Researcher: The target is a bacterial lineage-specific thermal regulator protein, or possibly one domain of it, and the binder is an antibody Fv.

Target sequence: MAKSPAPALLQGTLDLLILHALQRGSLHGYAIAQTIHLLSDEVLRVEEGSLYPALYRLELDGAIAATWGLSENNRKAKYYELTRHGRRVLAAQHDTWTRLSMAVGRVLANQP

Starting design: VH: EVQLVQSGAEVKKPGSSVKVSCKASGYTFTDYYYHWVRQAPGQGLEWIGEINAKDGKTNYNQKFKDRATLTVDKSTSTAYMELSSLRSEDTAVYYCAREDLDPEKIDGMDIWGQGTLVTVSS VL: DIQMTQSPSSVSASVGDRVTITCKASQGILKNLAWYQQKPGKSPKLLIYAAGNLYSGVPSRFSDSGSGTDFTLTISSLQPEDFATYFCQQTYRSSLTFGGGTKVEIK

Predicted structure:
């Protein structure tokens, strides 16, 4: 199964997926990418070249916070979790996406 | 005029429940979180929880999660807080306050209700 | 939970004085801090949000500074209407917490 057509499909779409993946607890970067992959039924593959710049930007914006912890292999890993601001951003972006996806669906379902 | 108007004072017995209302006017009710904050006599402020008026999602202070229930009624632009299993230490003024849902706007409780005194005594 | 420690608990001051109130967080909160003013028998009023942003209608004699764990509210020239209790609040994590308050009293 191929991932979505482009990483540039709707700027900010990756941010929404990262924030969504973090809403149940903290995850290290690889786990975030795995979560997005699994939840999309293996369609979306988030590469390191896209993931870590997005994580860095979200951290600078104050939407996520990083702490150091131990991974499944007892190695140090940088873990990310939502801040309160991040939960607000997630809610707003989710609402926007829901409205957009419904609107696009209506256009595609109707005759021109 | 933008305002939050709360229901009147209540006197309750231990073990009972109270439900306080907070009616919004002068703005779009569903663009906001509604927070509940209490203040015991002579004490500071204690956050109870919040509810997103657009989608109904809540977050609670862990201290209250088993006893507090926050709801909204969009049709009446009213937020509610219900606190169960009341004890004497729940005697306080209970405030509602709004906060903009937009993460790019004010990050704070900018409009508060007038407060509702809840007294719990035998 | 993030603990917010305010000091002093009270301060006596005269009209025209510069008053400084300190708020310390138990962990880093970036600039996710708000300040509230409360007069006896009244609801709190927002003064400053997201550290450094003055709420609409608040006089310019109110300002704050700080980032991370240490924050300060300053009233540059105390006015009669500024005698009140002031609270800080962290807005960084869910389970919002307030400082214990600082009462500013007439000397």
């Amino acid at each position: 199964m191929a991932k979505s057509p482009a990483p540039a499909l709707l700027q900010g779409t990756l941010d929404l997926l990262i924030l969504h993946a973090l809403q149940r607890g903290s995850l290290h970067g690889y786990a975030i990418a795995q979560t997005i992959h699994l939840l999309s039924d293996e369609v979306l593959r988030v590469e390191e070249g896209s993931l870590y710049p997005a994580l860095y930007r979200l951290e600078l914006d104050g939407a996520i916070a990083a702490t150091w912890g131990l991974s499944e292999n007892n190695r140090k890993a940088k873990y990310y979790e939502l801040t309160r601001h991040g939960r607000r951003v997630l809610a707003a972006q989710h609402d926007t996406w829901t409205r957009l996806s419904m609107a696009v669906g209506r256009v595609l379902a109707n005759q021109p | 005029e933008v305002q939050l108007v709360q229901s009147g004072a209540e006197v309750k017995k231990p073990g009972s429940s109270v439900k306080v209302s907070c009616k919004a006017s002068g703005y779009t009710f569903t663009d906001y979180y509604y927070h509940w904050v209490r203040q015991a006599p002579g004490q500071g402020l204690e956050w109870i929880g919040e509810i997103n008026a657009k989608d109904g999602k809540t977050n609670y202070n862990q201290k209250f999660k088993d006893r507090a229930t926050l709801t909204v009624d969009k049709s009446t632009s009213t937020a509610y807080m219900e606190l169960s299993s009341l004890r004497s230490e729940d005697t306080a003024v209970y405030y509602c306050a709004r906060e903009d849902l937009d993460p790019e706007k004010i990050d704070g409780m900018d409009i508060w209700g007038q407060g509702t005194l809840v007294t719990v005594s035998s | 939970d993030i603990q917010m420690t305010q000091s002093p608990s009270s301060v006596s001051a005269s009209v025209g004085d510069r008053v400084t109130i300190t708020c310390k967080a138990s962990q880093g909160i970036l600039k996710n801090l708000a300040w509230y003013q409360q007069k006896p028998g009244k609801s709190p009023k927002l003064l400053i949000y997201a550290a450094g942003n003055l709420y609409s209608g608040v006089p310019s004699r109110f300002s704050d500074s700080g980032s991370g764990t240490d924050f300060t509210l300053t009233i540059s020239s105390l006015q009669p209407e500024d005698f009140a209790t002031y609270f800080c609040q962290q807005t960084y994590r869910s389970s919002l917490t307030f400082g214990g308050g600082t009462k500013v009293e007439i000397k």

What is the site like?

Modeller: It is mostly helical, with the target's arginines R84, R87 and R88 on one helix and its acidic E81 on a neighbouring strand. Numbering runs sequentially along each chain, without an antibody scheme. All the structures here are computed models, and the binding outcomes are predictions drawn from them, not measurements.

Researcher: Call the best design so far the template. What happens when the starting design takes light-chain Y92F+S94V?

Modeller: It scores about level with the template, so neither mutation is kept. Light-chain F92 rests against target T83 and hydrogen bonds to R84 through the backbone, as the tyrosine does. Light-chain V94 lies against target R87, which the serine only grazes. Heavy-chain Y33 and E50 also gain polar contacts with that arginine, without a net benefit.

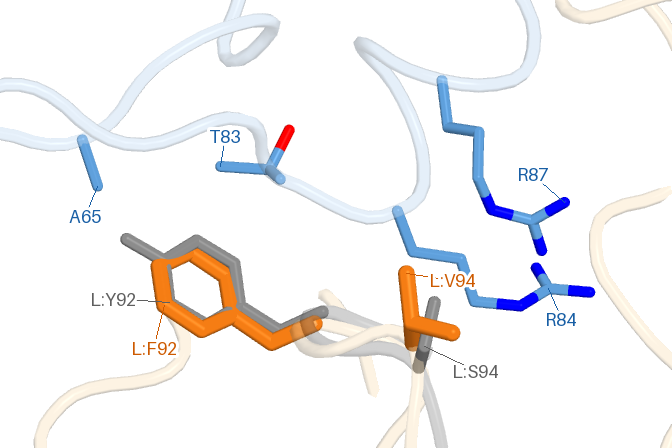
Light-chain Y92F+S94V, with old side chains in gray, new ones in orange, and target A65, T83, R84 and R87 in blue. The close-ups each come from a single predicted structure, whose polar contacts are dashed; the text follows the consensus of the predictions, so the two can differ.

Researcher: What about heavy-chain N52F + light-chain L30Q?

Modeller: That pair is predicted to bind worse and is dropped. Heavy-chain 52 loses its faint touch on target A91, while light-chain Q30 only skims E59 and G62. Elsewhere, heavy-chain Y33, P103 and D107 lose contacts with target R88, A92 and R84, respectively. Those losses may explain the decline, but either mutation could be responsible.

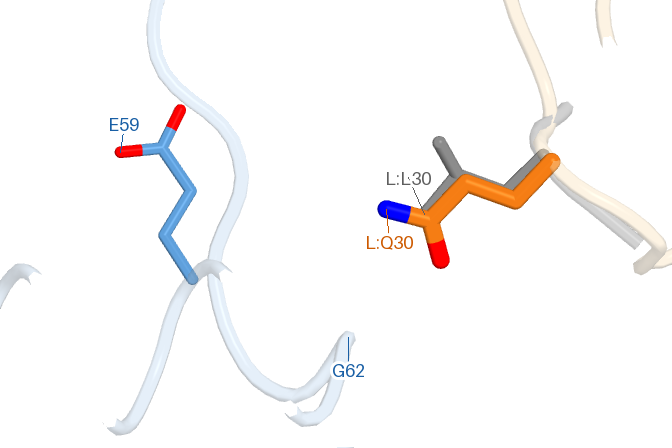
Light-chain L30Q beside target E59 and G62.

Researcher: How does heavy-chain P103W fare?

Modeller: Predicted binding is about the same, and the template stays. The proline, in CDR-H3, sits against target R88, V89 and A92, and tryptophan extends that coverage to H85. However, heavy-chain K54 and D107 lose salt bridges to target D95 and R84, and heavy-chain D102 loses its backbone hydrogen bond to R88. The gains and losses may cancel.

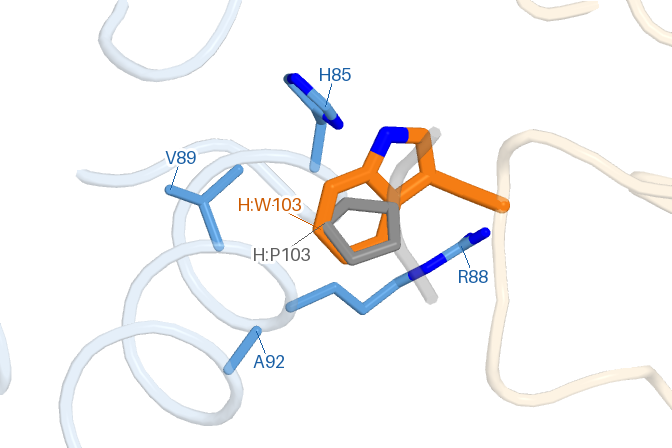
Heavy-chain P103W with target H85, R88, V89 and A92.

Researcher: And next door, heavy-chain D102S?

Modeller: It is a poorer predicted binder, so the aspartate remains. The backbone hydrogen bond to target R88 survives, though heavy-chain K54 loses its salt bridge to target D95. Removing a negative charge near an arginine-rich helix may weaken the overall attraction, but the local contact itself offers no explanation.

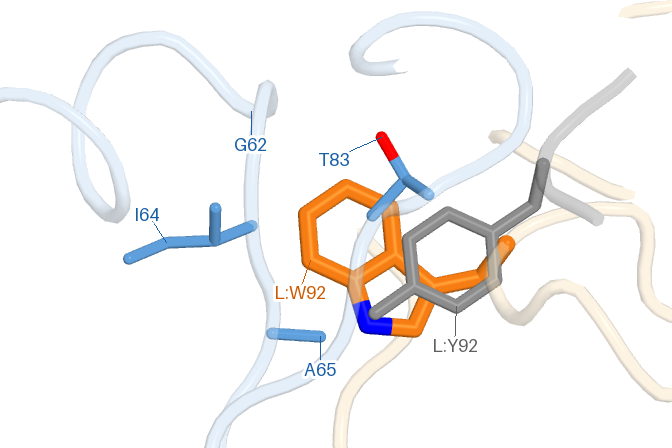
Light-chain Y92W with target G62, I64, A65 and T83.

Researcher: Between those two rounds comes heavy-chain E50W + light-chain Y92W. What does that give?

Modeller: It scores far below the template and is discarded. In the template, heavy-chain E50 forms a salt bridge with target R84, and light-chain Y92 contacts T83 and R84. The variant cannot be placed reliably, so its contacts are unknown. Losing the acid and crowding the interface are both plausible causes.

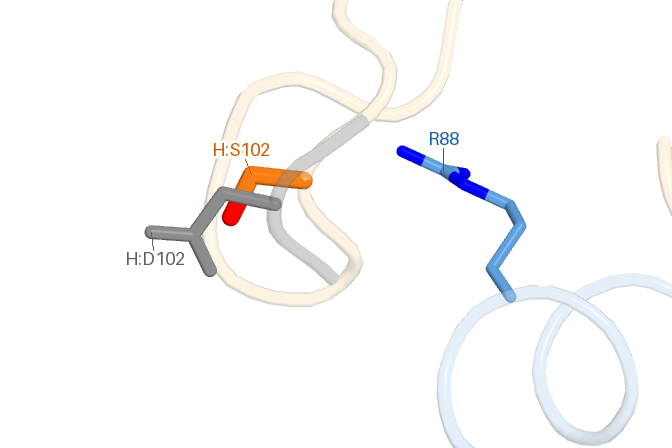
Heavy-chain D102S beside target R88.

Researcher: What does heavy-chain Y33M do?

Modeller: It scores much like the template and is not adopted. The tyrosine lies against target R88, whereas methionine just brushes R84, and light-chain R93 loses its packing against target E81. That suggests the aromatic contact at this CDR-H1 position is not essential.

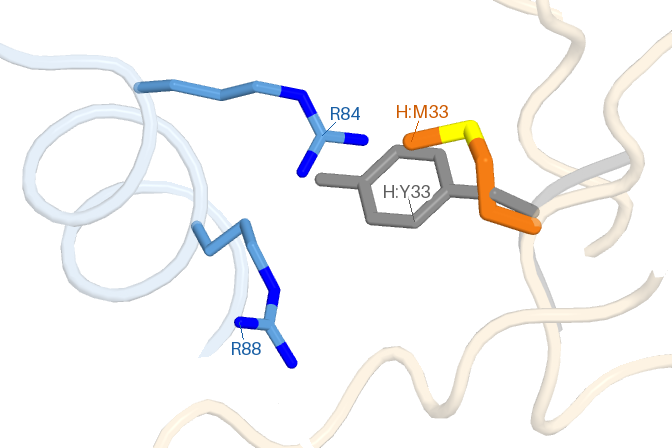
Heavy-chain Y33M with target R84 and R88.

Researcher: And heavy-chain E99R?

Modeller: This variant is predicted to bind far worse, so the glutamate stays. Heavy-chain E99 forms salt bridges with target R84 and R88. With arginine there, the modelled complex is too uncertain to read contacts from. The likely reason is that a positive side chain now faces positive partners, turning attraction into repulsion.

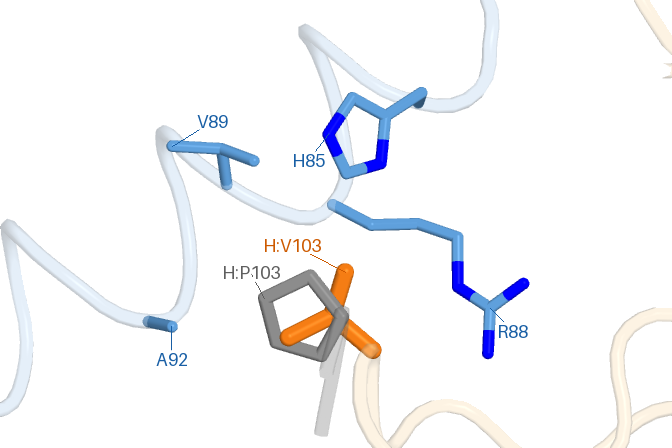
Heavy-chain E99R, laid onto the earlier design's pose, with target R84 and R88.

Researcher: What comes of light-chain R93H?

Modeller: There is no appreciable change in predicted binding, and the template stands. The arginine lies along target E81 and forms a salt bridge with it, while histidine makes only glancing contact with R84. The bridge from heavy-chain K54 to target D95 also goes. Apparently some salt bridges contribute little, perhaps because exposed charges are served nearly as well by water.

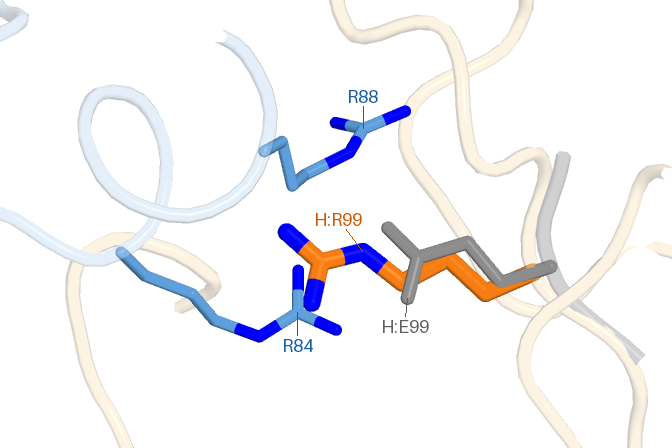
Heavy-chain E99R, laid onto the earlier design's pose, with target R84 and R88.



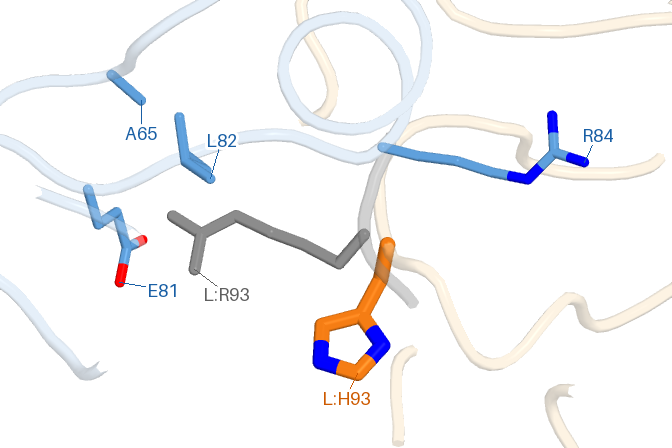
Light-chain R93H with target A65, E81, L82 and R84.

Researcher: How about light-chain L30R?

Modeller: It scores above the template and takes its place. The leucine in CDR-L1 hardly reaches target G62, but arginine donates hydrogen bonds to the backbone of target E59 and L60. Its long, positively charged side chain probably suits the carbonyl oxygens exposed at the end of that helix. The shorter glutamine of the earlier pair makes no such bonds.

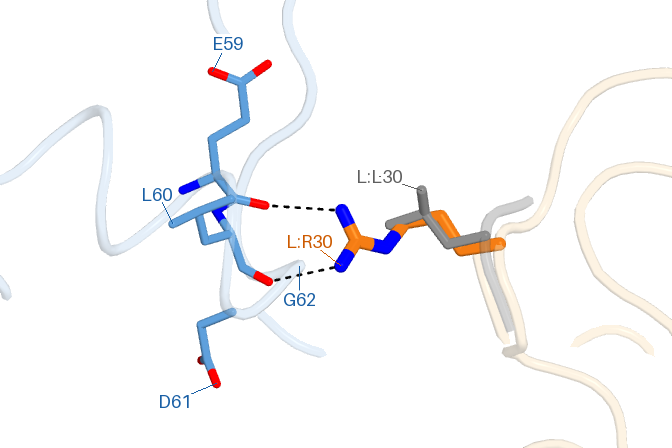
Light-chain L30R with target E59, L60, D61 and G62.

Researcher: With light-chain R30 in place, what does heavy-chain P103W give?

Modeller: It is about level with the new template, so the proline stays. As before, tryptophan adds target H85 to the contacts with R88, V89 and A92, and heavy-chain D102 loses its backbone hydrogen bond to R88. The salt bridges survive this time, so their loss cannot be the whole explanation for the earlier tie.

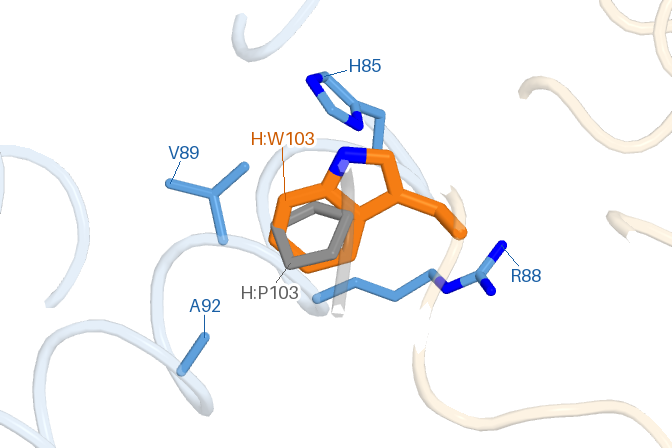
Heavy-chain P103W alongside target H85, R88, V89 and A92.

Researcher: And heavy-chain P103W + light-chain R93M?

Modeller: The pair makes a better predicted binder, and both mutations enter the template. Tryptophan covers the same helical patch, again at the cost of the heavy-chain D102 hydrogen bond. Light-chain 93 gives up its salt bridge to target E81 and its hydrogen bond to the L82 backbone, and the methionine settles against target E81 and T83.

Compared with the previous round, methionine is what makes the difference, perhaps because a flexible, uncharged side chain fits that surface well. Whether it would help without the tryptophan is unknown.

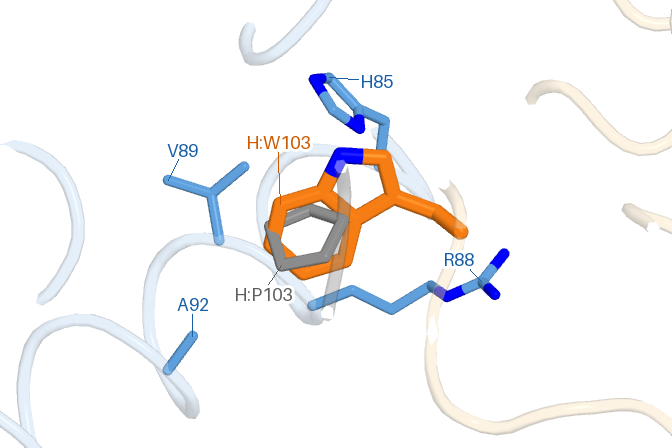
Heavy-chain P103W with target H85, R88, V89 and A92.

Researcher: What happens with heavy-chain E99D + light-chain M93D?

Modeller: It is predicted to bind far worse, and neither mutation is kept. Heavy-chain D99 still pairs with target R84 but loses R88, presumably because aspartate is a carbon shorter. Light-chain D93 replaces the methionine's packing with a negative charge near target E81. Heavy-chain N59 gains contact with target R87, but light-chain S94 loses its hydrogen bond there, and light-chain R30 no longer rests on target G62. Shorter reach and repulsion may both contribute.

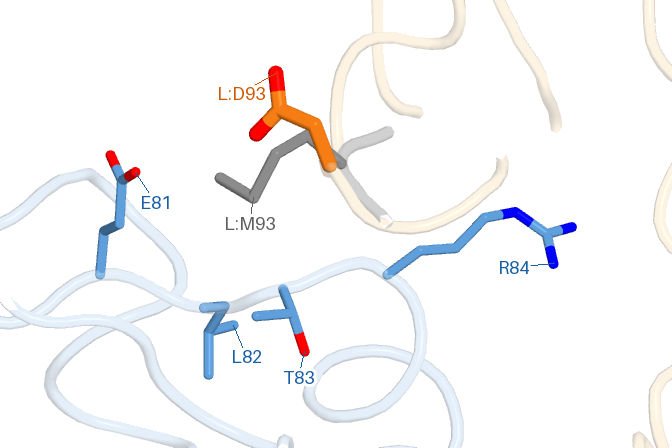
Light-chain M93D with target E81, L82, T83 and R84.

Researcher: How does heavy-chain Y33W + light-chain S94D compare?

Modeller: It scores below the template and is set aside. Light-chain 94 trades a hydrogen bond to target R87 for a salt bridge, while heavy-chain W33 keeps only a trace of the tyrosine's contact with target R88. The two effects cannot be separated, but a new charge pair evidently does not guarantee a gain.

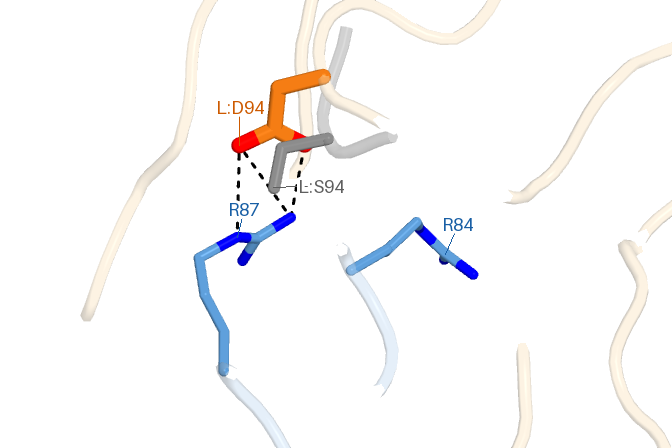
Light-chain S94D with target R84 and R87.

Researcher: And light-chain L96H?

Modeller: The result is a poorer predicted binder, so leucine stays. In this template the leucine touches target R84 only lightly, whereas histidine presses against it and adds a hydrogen bond. The contacts do not explain the decline. Possibly, taking a polar ring out of water costs more than the bond repays.

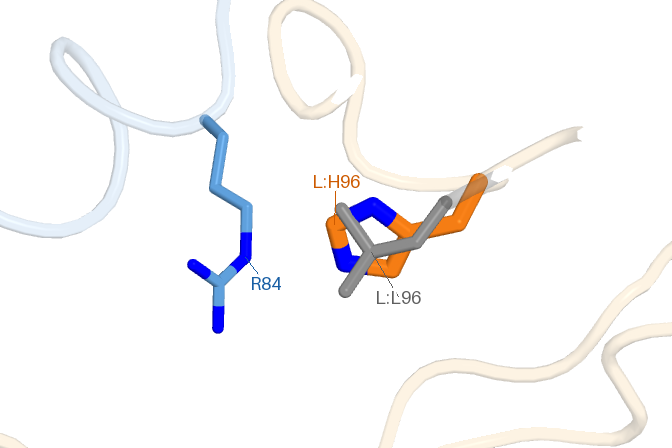
Light-chain L96H beside target R84.

Researcher: What about light-chain S94Y?

Modeller: It is predicted to bind better and becomes the template. Serine offers a hydrogen bond to target R87, while tyrosine lies against both R84 and R87 and hydrogen bonds to R84. An aromatic ring can pack along arginine side chains while its hydroxyl accepts a hydrogen bond, a combination that probably suits this spot.

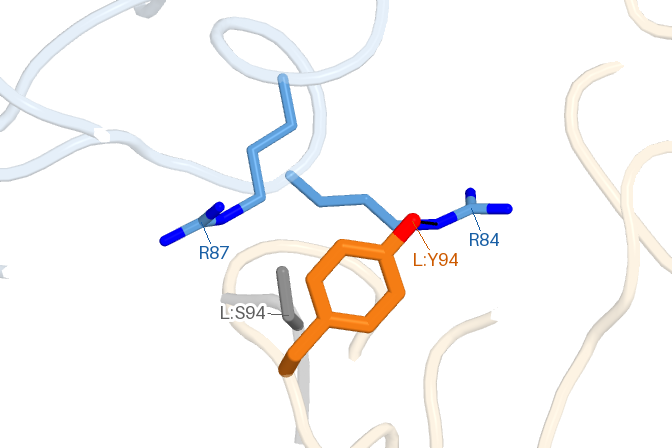
Light-chain S94Y with target R84 and R87.

Researcher: Which design comes out best overall?

Modeller: The one carrying heavy-chain P103W and light-chain L30R+R93M+S94Y. It is predicted to bind far better than the starting design, and its interface is modelled with confidence.

Final design: VH: EVQLVQSGAEVKKPGSSVKVSCKASGYTFTDYYYHWVRQAPGQGLEWIGEINAKDGKTNYNQKFKDRATLTVDKSTSTAYMELSSLRSEDTAVYYCAREDLDWEKIDGMDIWGQGTLVTVSS VL: DIQMTQSPSSVSASVGDRVTITCKASQGIRKNLAWYQQKPGKSPKLLIYAAGNLYSGVPSRFSDSGSGTDFTLTISSLQPEDFATYFCQQTYMYSLTFGGGTKVEIK

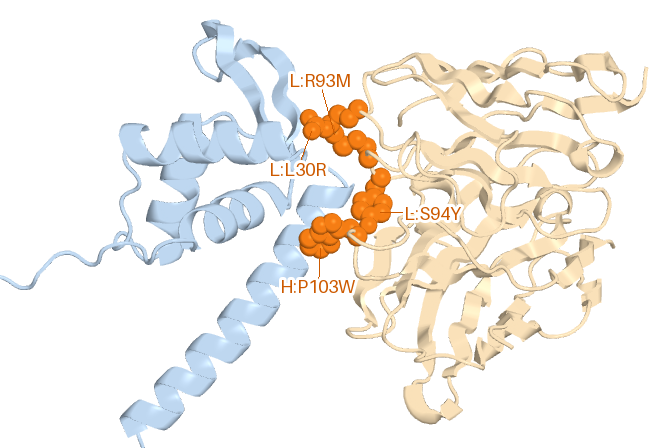
The whole final complex, with the target in pale blue, the binder in pale orange, and side chains that differ from the start as orange spheres.

Researcher: So what does this target want from a binder?

Modeller: The predictions favor an acidic core around target R84 and R88, supplied by heavy-chain E50, E99 and D107, with CDR-H3 backbone hydrogen bonds to R88 and heavy-chain D102 retained nearby. Around that core, they favor arginine at light-chain 30 to reach the target backbone at L60, and tyrosine at light-chain 94 against target R84 and R87. They also favor light-chain M93 on target E81 and T83, together with heavy-chain W103 along the helix from H85 to A92. Light-chain Y92 adds a backbone hydrogen bond to target R84, and light-chain L96 and heavy-chain Y33 flank the arginines.

They argue most clearly against a positive charge at heavy-chain 99, and also against serine at heavy-chain 102 and histidine at light-chain 96. Paired mutations give less certain warnings against shortening heavy-chain E99, replacing heavy-chain E50 with a bulky residue, or placing an acid beside target E81.